Mutating an antibody Fv against cytochrome c oxidase subunit III from Arcobacter

Target sequence: MINNSFITDYEYGAMLYENPRGIGCNKCHDRGDKSVIIAKYKNKKNETKTLNSPAINNVPFEKFVDVLTTKRGSSNIMPSYFLTNDEIKSIYFYLKNLKK

Starting Fv, numbered sequentially along each chain: VH: EVQLQESGPSLVKPSQTLSLTCSVTGDSITRMVWSWIRKFPGNKLEYMGYIGRDGDAEYHPSLKSRISITRDTSKNQHYLQLSSVTTEDTATYYCANGVLVYWGEGTLVTVSA VL: DIVLTQSPATLSVTPGDSVSLSCRASQSIGVELHWYQQKSHESPRLLIKYADLLSSGIPSRFSGSGSGTDFTLSINSVETEDFGMYFCQQDYTDNYTFGGGTKLEIK

The two are predicted to dock like this:
Amino acid sequence: MINNSFITDYEYGAMLYENPRGIGCNKCHDRGDKSVIIAKYKNKKNETKTLNSPAINNVPFEKFVDVLTTKRGSSNIMPSYFLTNDEIKSIYFYLKNLKK
Amino acid sequence: EVQLQESGPSLVKPSQTLSLTCSVTGDSITRMVWSWIRKFPGNKLEYMGYIGRDGDAEYHPSLKSRISITRDTSKNQHYLQLSSVTTEDTATYYCANGVLVYWGEGTLVTVSA
Amino acid sequence: DIVLTQSPATLSVTPGDSVSLSCRASQSIGVELHWYQQKSHESPRLLIKYADLLSSGIPSRFSGSGSGTDFTLSINSVETEDFGMYFCQQDYTDNYTFGGGTKLEIK
């Protein structure tokens, strides 16, 4: 019955990872610790190719912030997010505990 | 709620191997990174190393030749071994998670003849 | 290793005073600097993440600031439960290091 009780920093980061007010990071990055096949397609030569998400658990903090604050067009696989600096820190904190 | 508890002998003789256990309750140890930290007399903290989710360990370079961090996932425990100890290894030893939020209570290990 | 130098080593104050604790890094670490409190006979407790982000459950009288090499932990109106050791810690590299600590004690 204490649903609005404080949650741990880890739990908060985990929540944001899955629900960043947009497509959850986990939908494409899974747990973030390995490359994941997210789509298959055929090129102009009718050859099957894969679209892979990268591992994100060893990304330097500055790069992580840059990726999440970069605006992208609607045709990009990686969507644009409207996360605060504190929210980005919280997600990164969570991912750092999943390193390796 | 994740909880950690260190256990092991409180007294170790010089040249022997210090062996400690961290028992984790509240989550599986395969879901996080787990670390060992020690606090020397005089309040100096030293990060010793970690064991990753894949079971591979990484160590502080100054300890690399004599430290081992391992785990037993069936017991939900991870372990610290430090060989060839001297009195300079007298410290309070803590286990923690990888981002140092969950800490054990700490256990004092004295290295003395 | 990245050396974190904390000052002062000891800070003697009366409850109600406001204080600032310094942590200086031997190289730029961006904002990857965290602050811990450790009271007698207790484990370290995370206060501040990433220079200025207050950890869950920490009173708002604690705040952090800084980036690069110079960082500050501030306590507005010290309370009796705040006395103890304060450490900064960096995780900019995998070889995490701690500062030497500042002891906050009653005058």

All structures were computed, as was every judgment of whether a mutation helped, harmed or spared binding; nothing was measured.

1. Engineered into the starting design, VH Arg53→Asn + VL Tyr50→His greatly loosened predicted binding. VH Arg53 had formed a salt bridge with target Asp33, while VL Tyr50 had lain against target Phe61, Lys89, Tyr92 and Phe93. The variant could not be placed reliably on the target. Lost charge or reduced hydrophobic surface might have been responsible.

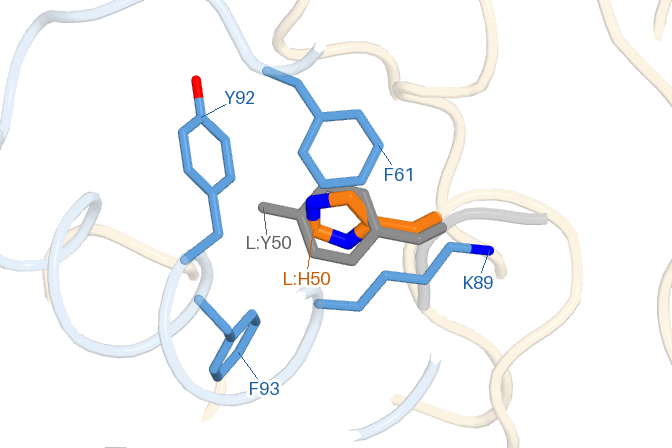
VL Tyr50→His with target Phe61, Lys89, Tyr92 and Phe93, showing the old side chain in gray, the new in orange and the target in blue. Dashes in these pictures mark polar contacts in a single prediction; the text follows the consensus of the predictions, so the two can differ.

2. For VH Arg53→Lys + VH Asn97→Asp + VL Ser55→Trp + VL Ser56→Phe, the computed verdict was strongly unfavorable. No dependable complex emerged. The two CDR-L2 serines had hydrogen-bonded to target Ile7 and Asp9, and large aromatics may have crowded this polar site, although no mutation was isolated.

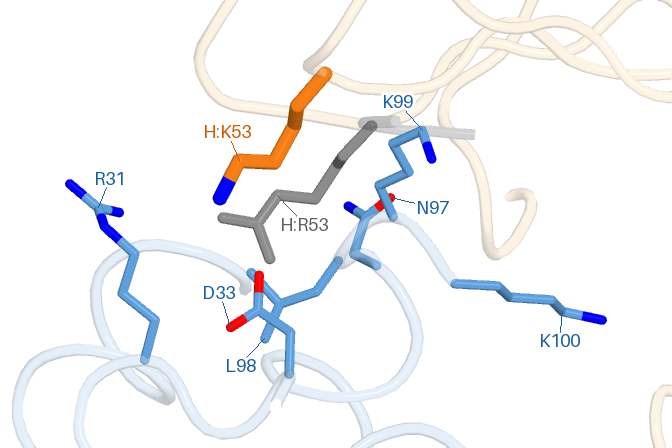
VH Arg53→Lys with target Arg31, Asp33 and Leu98.

3. Owing to VH Met32→His + VH Val33→His + VL Leu53→Tyr + VL Ser55→His, the modelled complex weakened sharply. Its geometry became uncertain. Rings had replaced the VH residues resting on target Asn97, the leucine beside target Asp86 and Lys89, and the serine bonded to target Asp9. Their shapes may have fitted poorly.

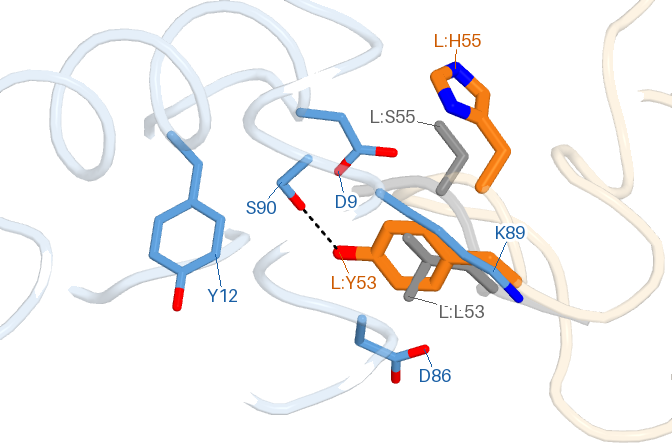
VL Leu53→Tyr + VL Ser55→His with target Asp9, Asp86 and Lys89.

4. The model suggested that VH Arg53→Leu + VH Gly98→Phe left affinity about where it was. VH Leu53 gave up the salt bridge but packed against target Asp33, Leu98 and Lys99, bonding to the last through its backbone. VH Phe98 added packing along target Lys96, Asn97 and Lys99. The bridge was thus dispensable here, perhaps offset by packing, and the starting design remained the working design.

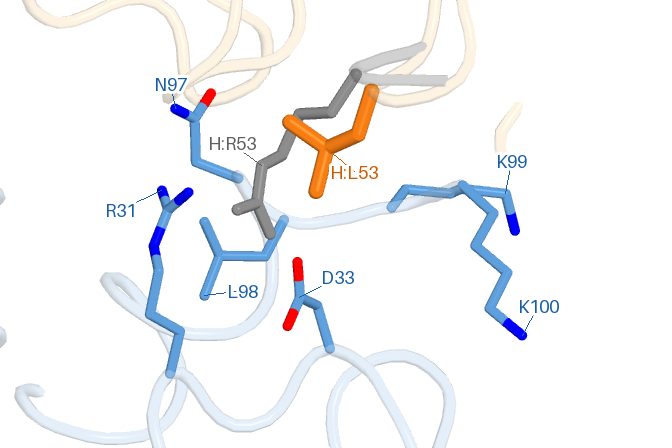
VH Arg53→Leu with target Arg31, Asp33, Leu98 and Lys99.

5. According to the prediction, VH Tyr102→Phe + VL Asp52→Leu made the binder much worse at holding the target. No trustworthy arrangement was found. VH Tyr102 had only grazed target Thr8 and Tyr10, whereas VL Asp52 had paired with target Lys89. Losing that salt bridge was a plausible, unproven cause.

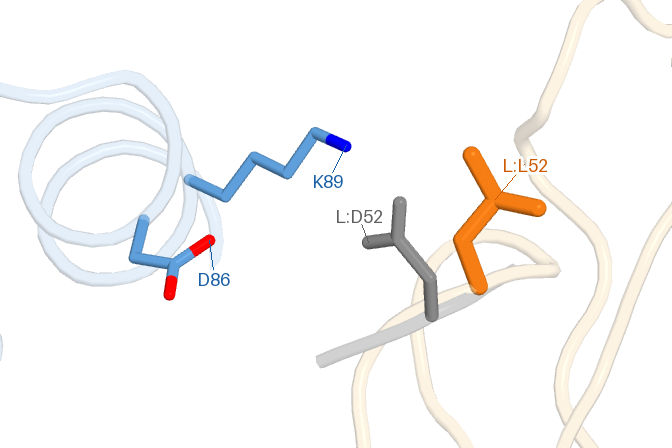
VL Asp52→Leu with target Asp86 and Lys89.

6. With VH Asp54→Phe + VL Tyr50→Leu, the Fv was predicted to bind about as strongly as the working design. VH Phe54 left target Lys100 and merely brushed target Asp33. VL Leu50 kept contact with target Lys89 and Tyr92 but lost Phe61 and Phe93. New contacts, including VL His34 against target Phe93, may have compensated. Neither mutation was kept.

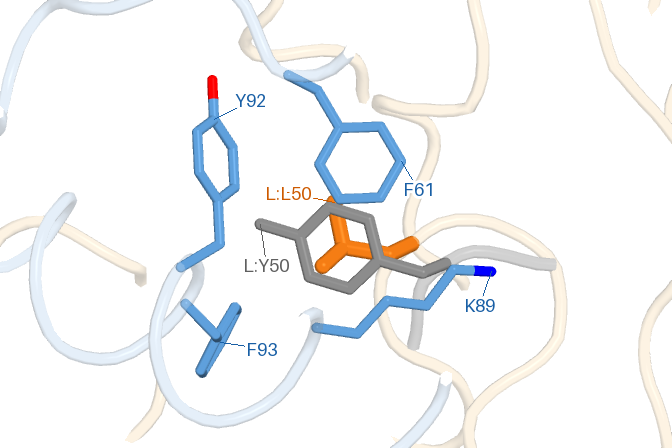
VL Tyr50→Leu with target Phe61, Lys89, Tyr92 and Phe93.

7. Introduced into the working design, VH Val33→Ser + VL Glu32→Ala roughly preserved predicted binding. VH Ser33 traded packing for an extra hydrogen bond to the backbone of target Asn97. VL Ala32 lost target Phe61 and the salt bridge to target Lys96, and VL Asp91 also lost its bridge to that lysine. Gains and losses apparently balanced, and the pair was not adopted.

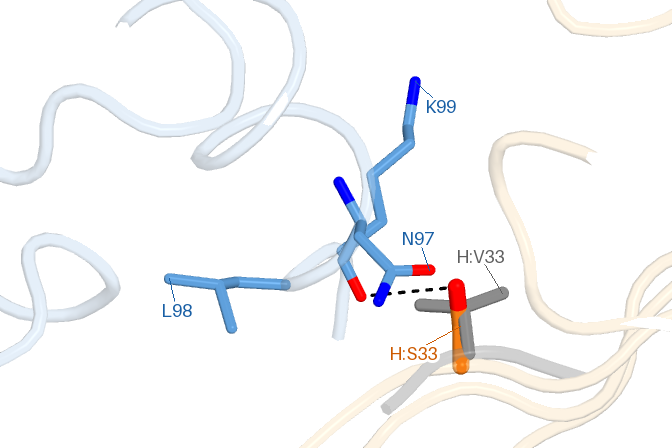
VH Val33→Ser with target Asn97, Leu98 and Lys99.

8. For VH Arg53→Asp + VL Asp94→Glu, the modelled verdict was heavily unfavorable. The binding mode was unresolved. Charge reversal at VH 53 could have repelled target Asp33, while lengthening VL Asp94 could have disturbed its salt bridge to target Lys99.

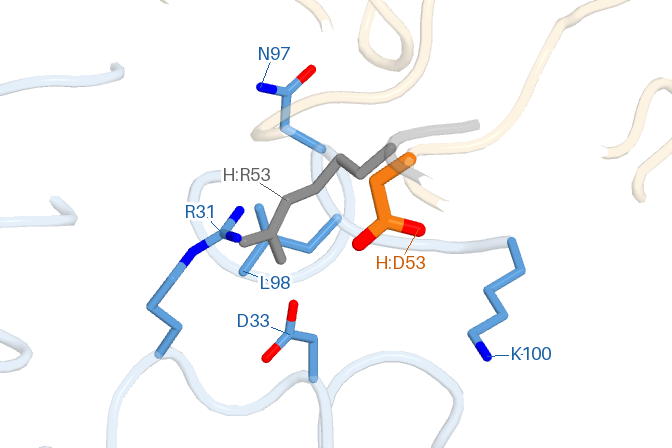
VH Arg53→Asp with target Arg31, Asp33 and Leu98.

9. Owing to VH Gly98→Gln + VL Asp94→Phe, the predicted complex weakened greatly. It had no well-defined structure. VH Gly98 had bonded through its backbone to target Asn97, but position 98 had tolerated phenylalanine, so size alone was an unlikely explanation. Suspicion fell instead on removing the acid that paired with target Lys99.

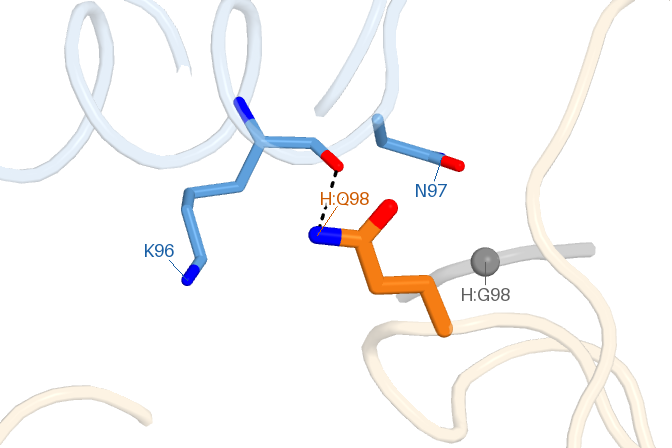
VH Gly98→Gln with target Lys96 and Asn97.

10. The model suggested that VH Arg31→Trp + VH Arg53→Trp + VH Gly98→Leu + VL Tyr96→Leu left affinity far lower. The Fv found no convincing placement. VH Arg31 and VL Tyr96 had made only glancing contacts. Two tryptophans near target Leu98 may have been too bulky, but the old contacts did not settle the cause.

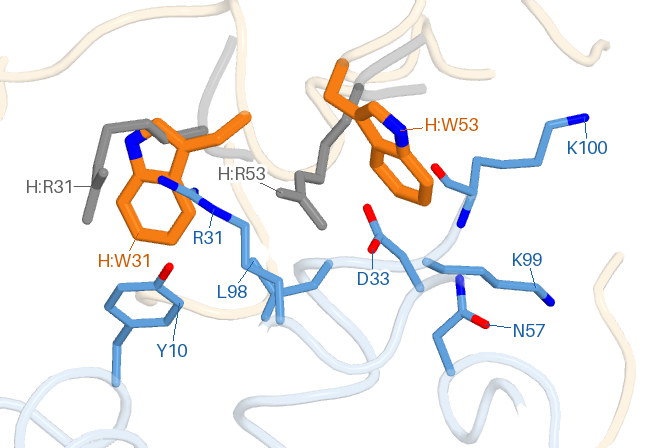
VH Arg53→Trp + VH Arg31→Trp, laid onto the earlier design's pose, with target Tyr10, Arg31, Asp33 and Leu98.

11. According to the prediction, VH Asp54→Glu + VH Val101→Glu made the binder better at holding the target. VH Glu54 still lay against target Lys100. In CDR-H3, Val101 had touched only target Phe93; glutamate kept that contact, reached target Thr8 and Asp9, and hydrogen-bonded to the backbone of target Asp9 and Tyr10. Backbone amides suit a carboxylate, which may have outweighed both glutamates sitting near target aspartates. This became the working design.

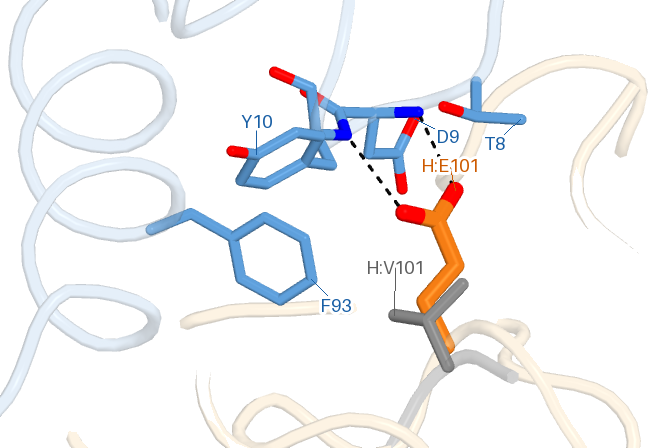
VH Val101→Glu with target Thr8, Asp9, Tyr10 and Phe93.

12. With VH Val33→Thr + VL Tyr92→Arg, the Fv was predicted to bind more strongly than the working design. Threonine, shaped like valine but bearing a hydroxyl, kept packing on target Asn97 and added hydrogen bonds to the backbone of target Asn97 and Lys99. VL Arg92 formed a salt bridge with target Glu62, where tyrosine had made no lasting contact. Either could have helped, and both were carried forward.

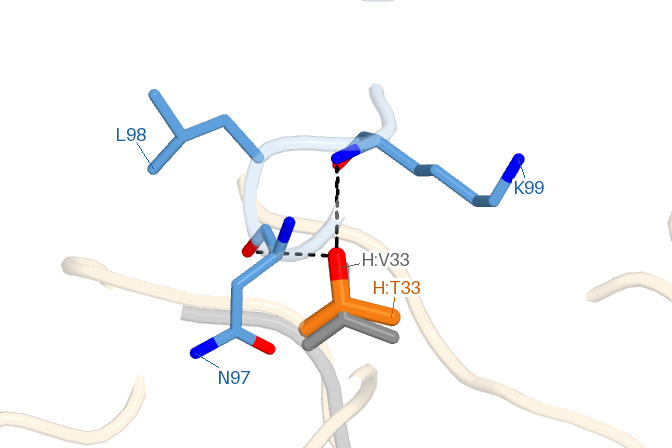
VH Val33→Thr with target Asn97, Leu98 and Lys99.

13. Built into the working design, VH Gly52→Tyr + VH Gly98→Asn + VH Val99→Ala + VL Ile29→Val tightened predicted binding. Where glycine had scarcely reached the target, VH Tyr52 hydrogen-bonded to target Asp33 and lay along Leu98, Lys99 and Lys100; neighboring VH Tyr50 also engaged target Lys100. VH Asn98 added a bond to the backbone of target Lys96. VH Ala99 still touched target Phe93 and Lys96, while VL 29 stayed out of contact. The gains seemingly outweighed reduced contact between VH Thr33 and target Asn97. All four were retained.

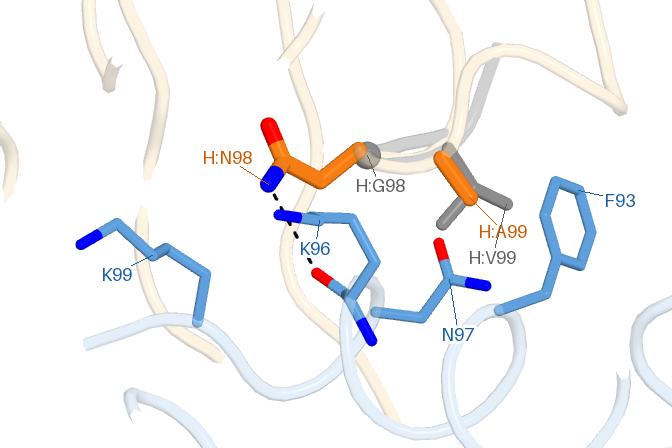
VH Val99→Ala + VH Gly98→Asn with target Phe93, Lys96, Asn97 and Lys99.

14. For VH Ala99→Lys + VL Asp91→Glu, the computed verdict was strongly unfavorable. VH Lys99 lost alanine's contacts with target Phe93, Lys96 and Asn97. VL Glu91 no longer formed a salt bridge with target Lys96, and CDR-H2 contacts loosened too. A long cation probably fitted poorly beside the target's phenylalanine and lysine, though the two effects were not separated. The working design stood.

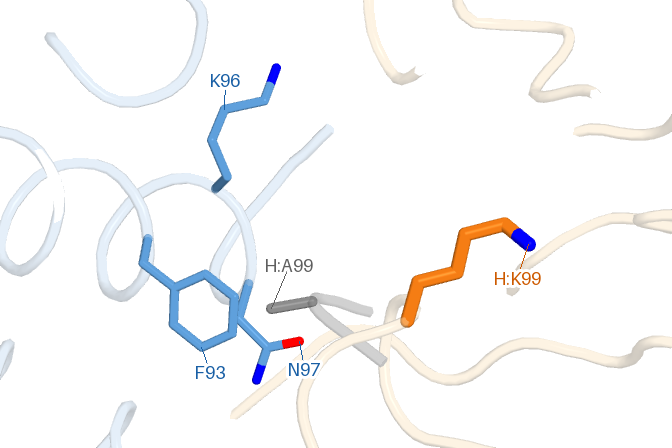
VH Ala99→Lys with target Phe93, Lys96 and Asn97.

15. Owing to VH Asn97→Tyr + VL Tyr96→Phe, the modelled complex weakened severely. Its arrangement could not be established. VH Asn97 had by then been hydrogen-bonded to target Asn97, whereas VL Tyr96 only skimmed target Lys96. Replacing the small amide with a ring was the likelier cause.

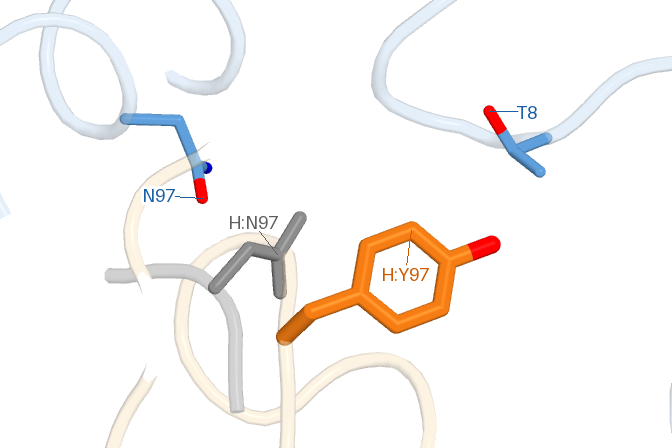
VH Asn97→Tyr with target Thr8 and Asn97.

The best design was variant 13, predicted to bind far better than the start. It carried VH Val33→Thr + Gly52→Tyr + Asp54→Glu + Gly98→Asn + Val99→Ala + Val101→Glu and VL Ile29→Val + Tyr92→Arg.

Final sequence: VH: EVQLQESGPSLVKPSQTLSLTCSVTGDSITRMTWSWIRKFPGNKLEYMGYIYREGDAEYHPSLKSRISITRDTSKNQHYLQLSSVTTEDTATYYCANNALEYWGEGTLVTVSA VL: DIVLTQSPATLSVTPGDSVSLSCRASQSVGVELHWYQQKSHESPRLLIKYADLLSSGIPSRFSGSGSGTDFTLSINSVETEDFGMYFCQQDRTDNYTFGGGTKLEIK

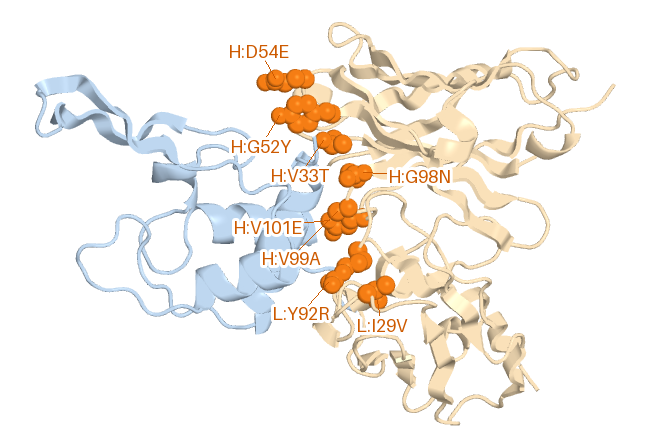
The final complex, with the target pale blue, the binder pale orange and side chains differing from the start as orange spheres.

On this target, the predictions favored hydrogen bonds to exposed backbone: VH Thr33, Asn98 and Tyr50 along target Lys96 to Lys100, and VH Glu101 and VL Ser56 along target Ile7 to Tyr10. They favored nonpolar contact with target Phe93, supplied by a small residue at VH 99 and by VL Leu46 and Tyr50, and tyrosine at VH 52 beside target Asp33 and Leu98.

Opposite charges completed the modelled interface. Acids at VL 52, 91 and 94 met target Lys89, Lys96 and Lys99, and VH Glu54 met target Lys34. VL Lys49, VL Arg92 and VH Arg53 met target Asp9, Glu62 and Asp33.

The predictions disfavored variants with rings at VL 55, aspartate or tyrosine at VH 97, lysine at VH 99, an acid at VH 53, or replacements of the three VL aspartates, even by glutamate at 91 or 94. Because mutations always came in groups, these preferences remained inferences about individual positions.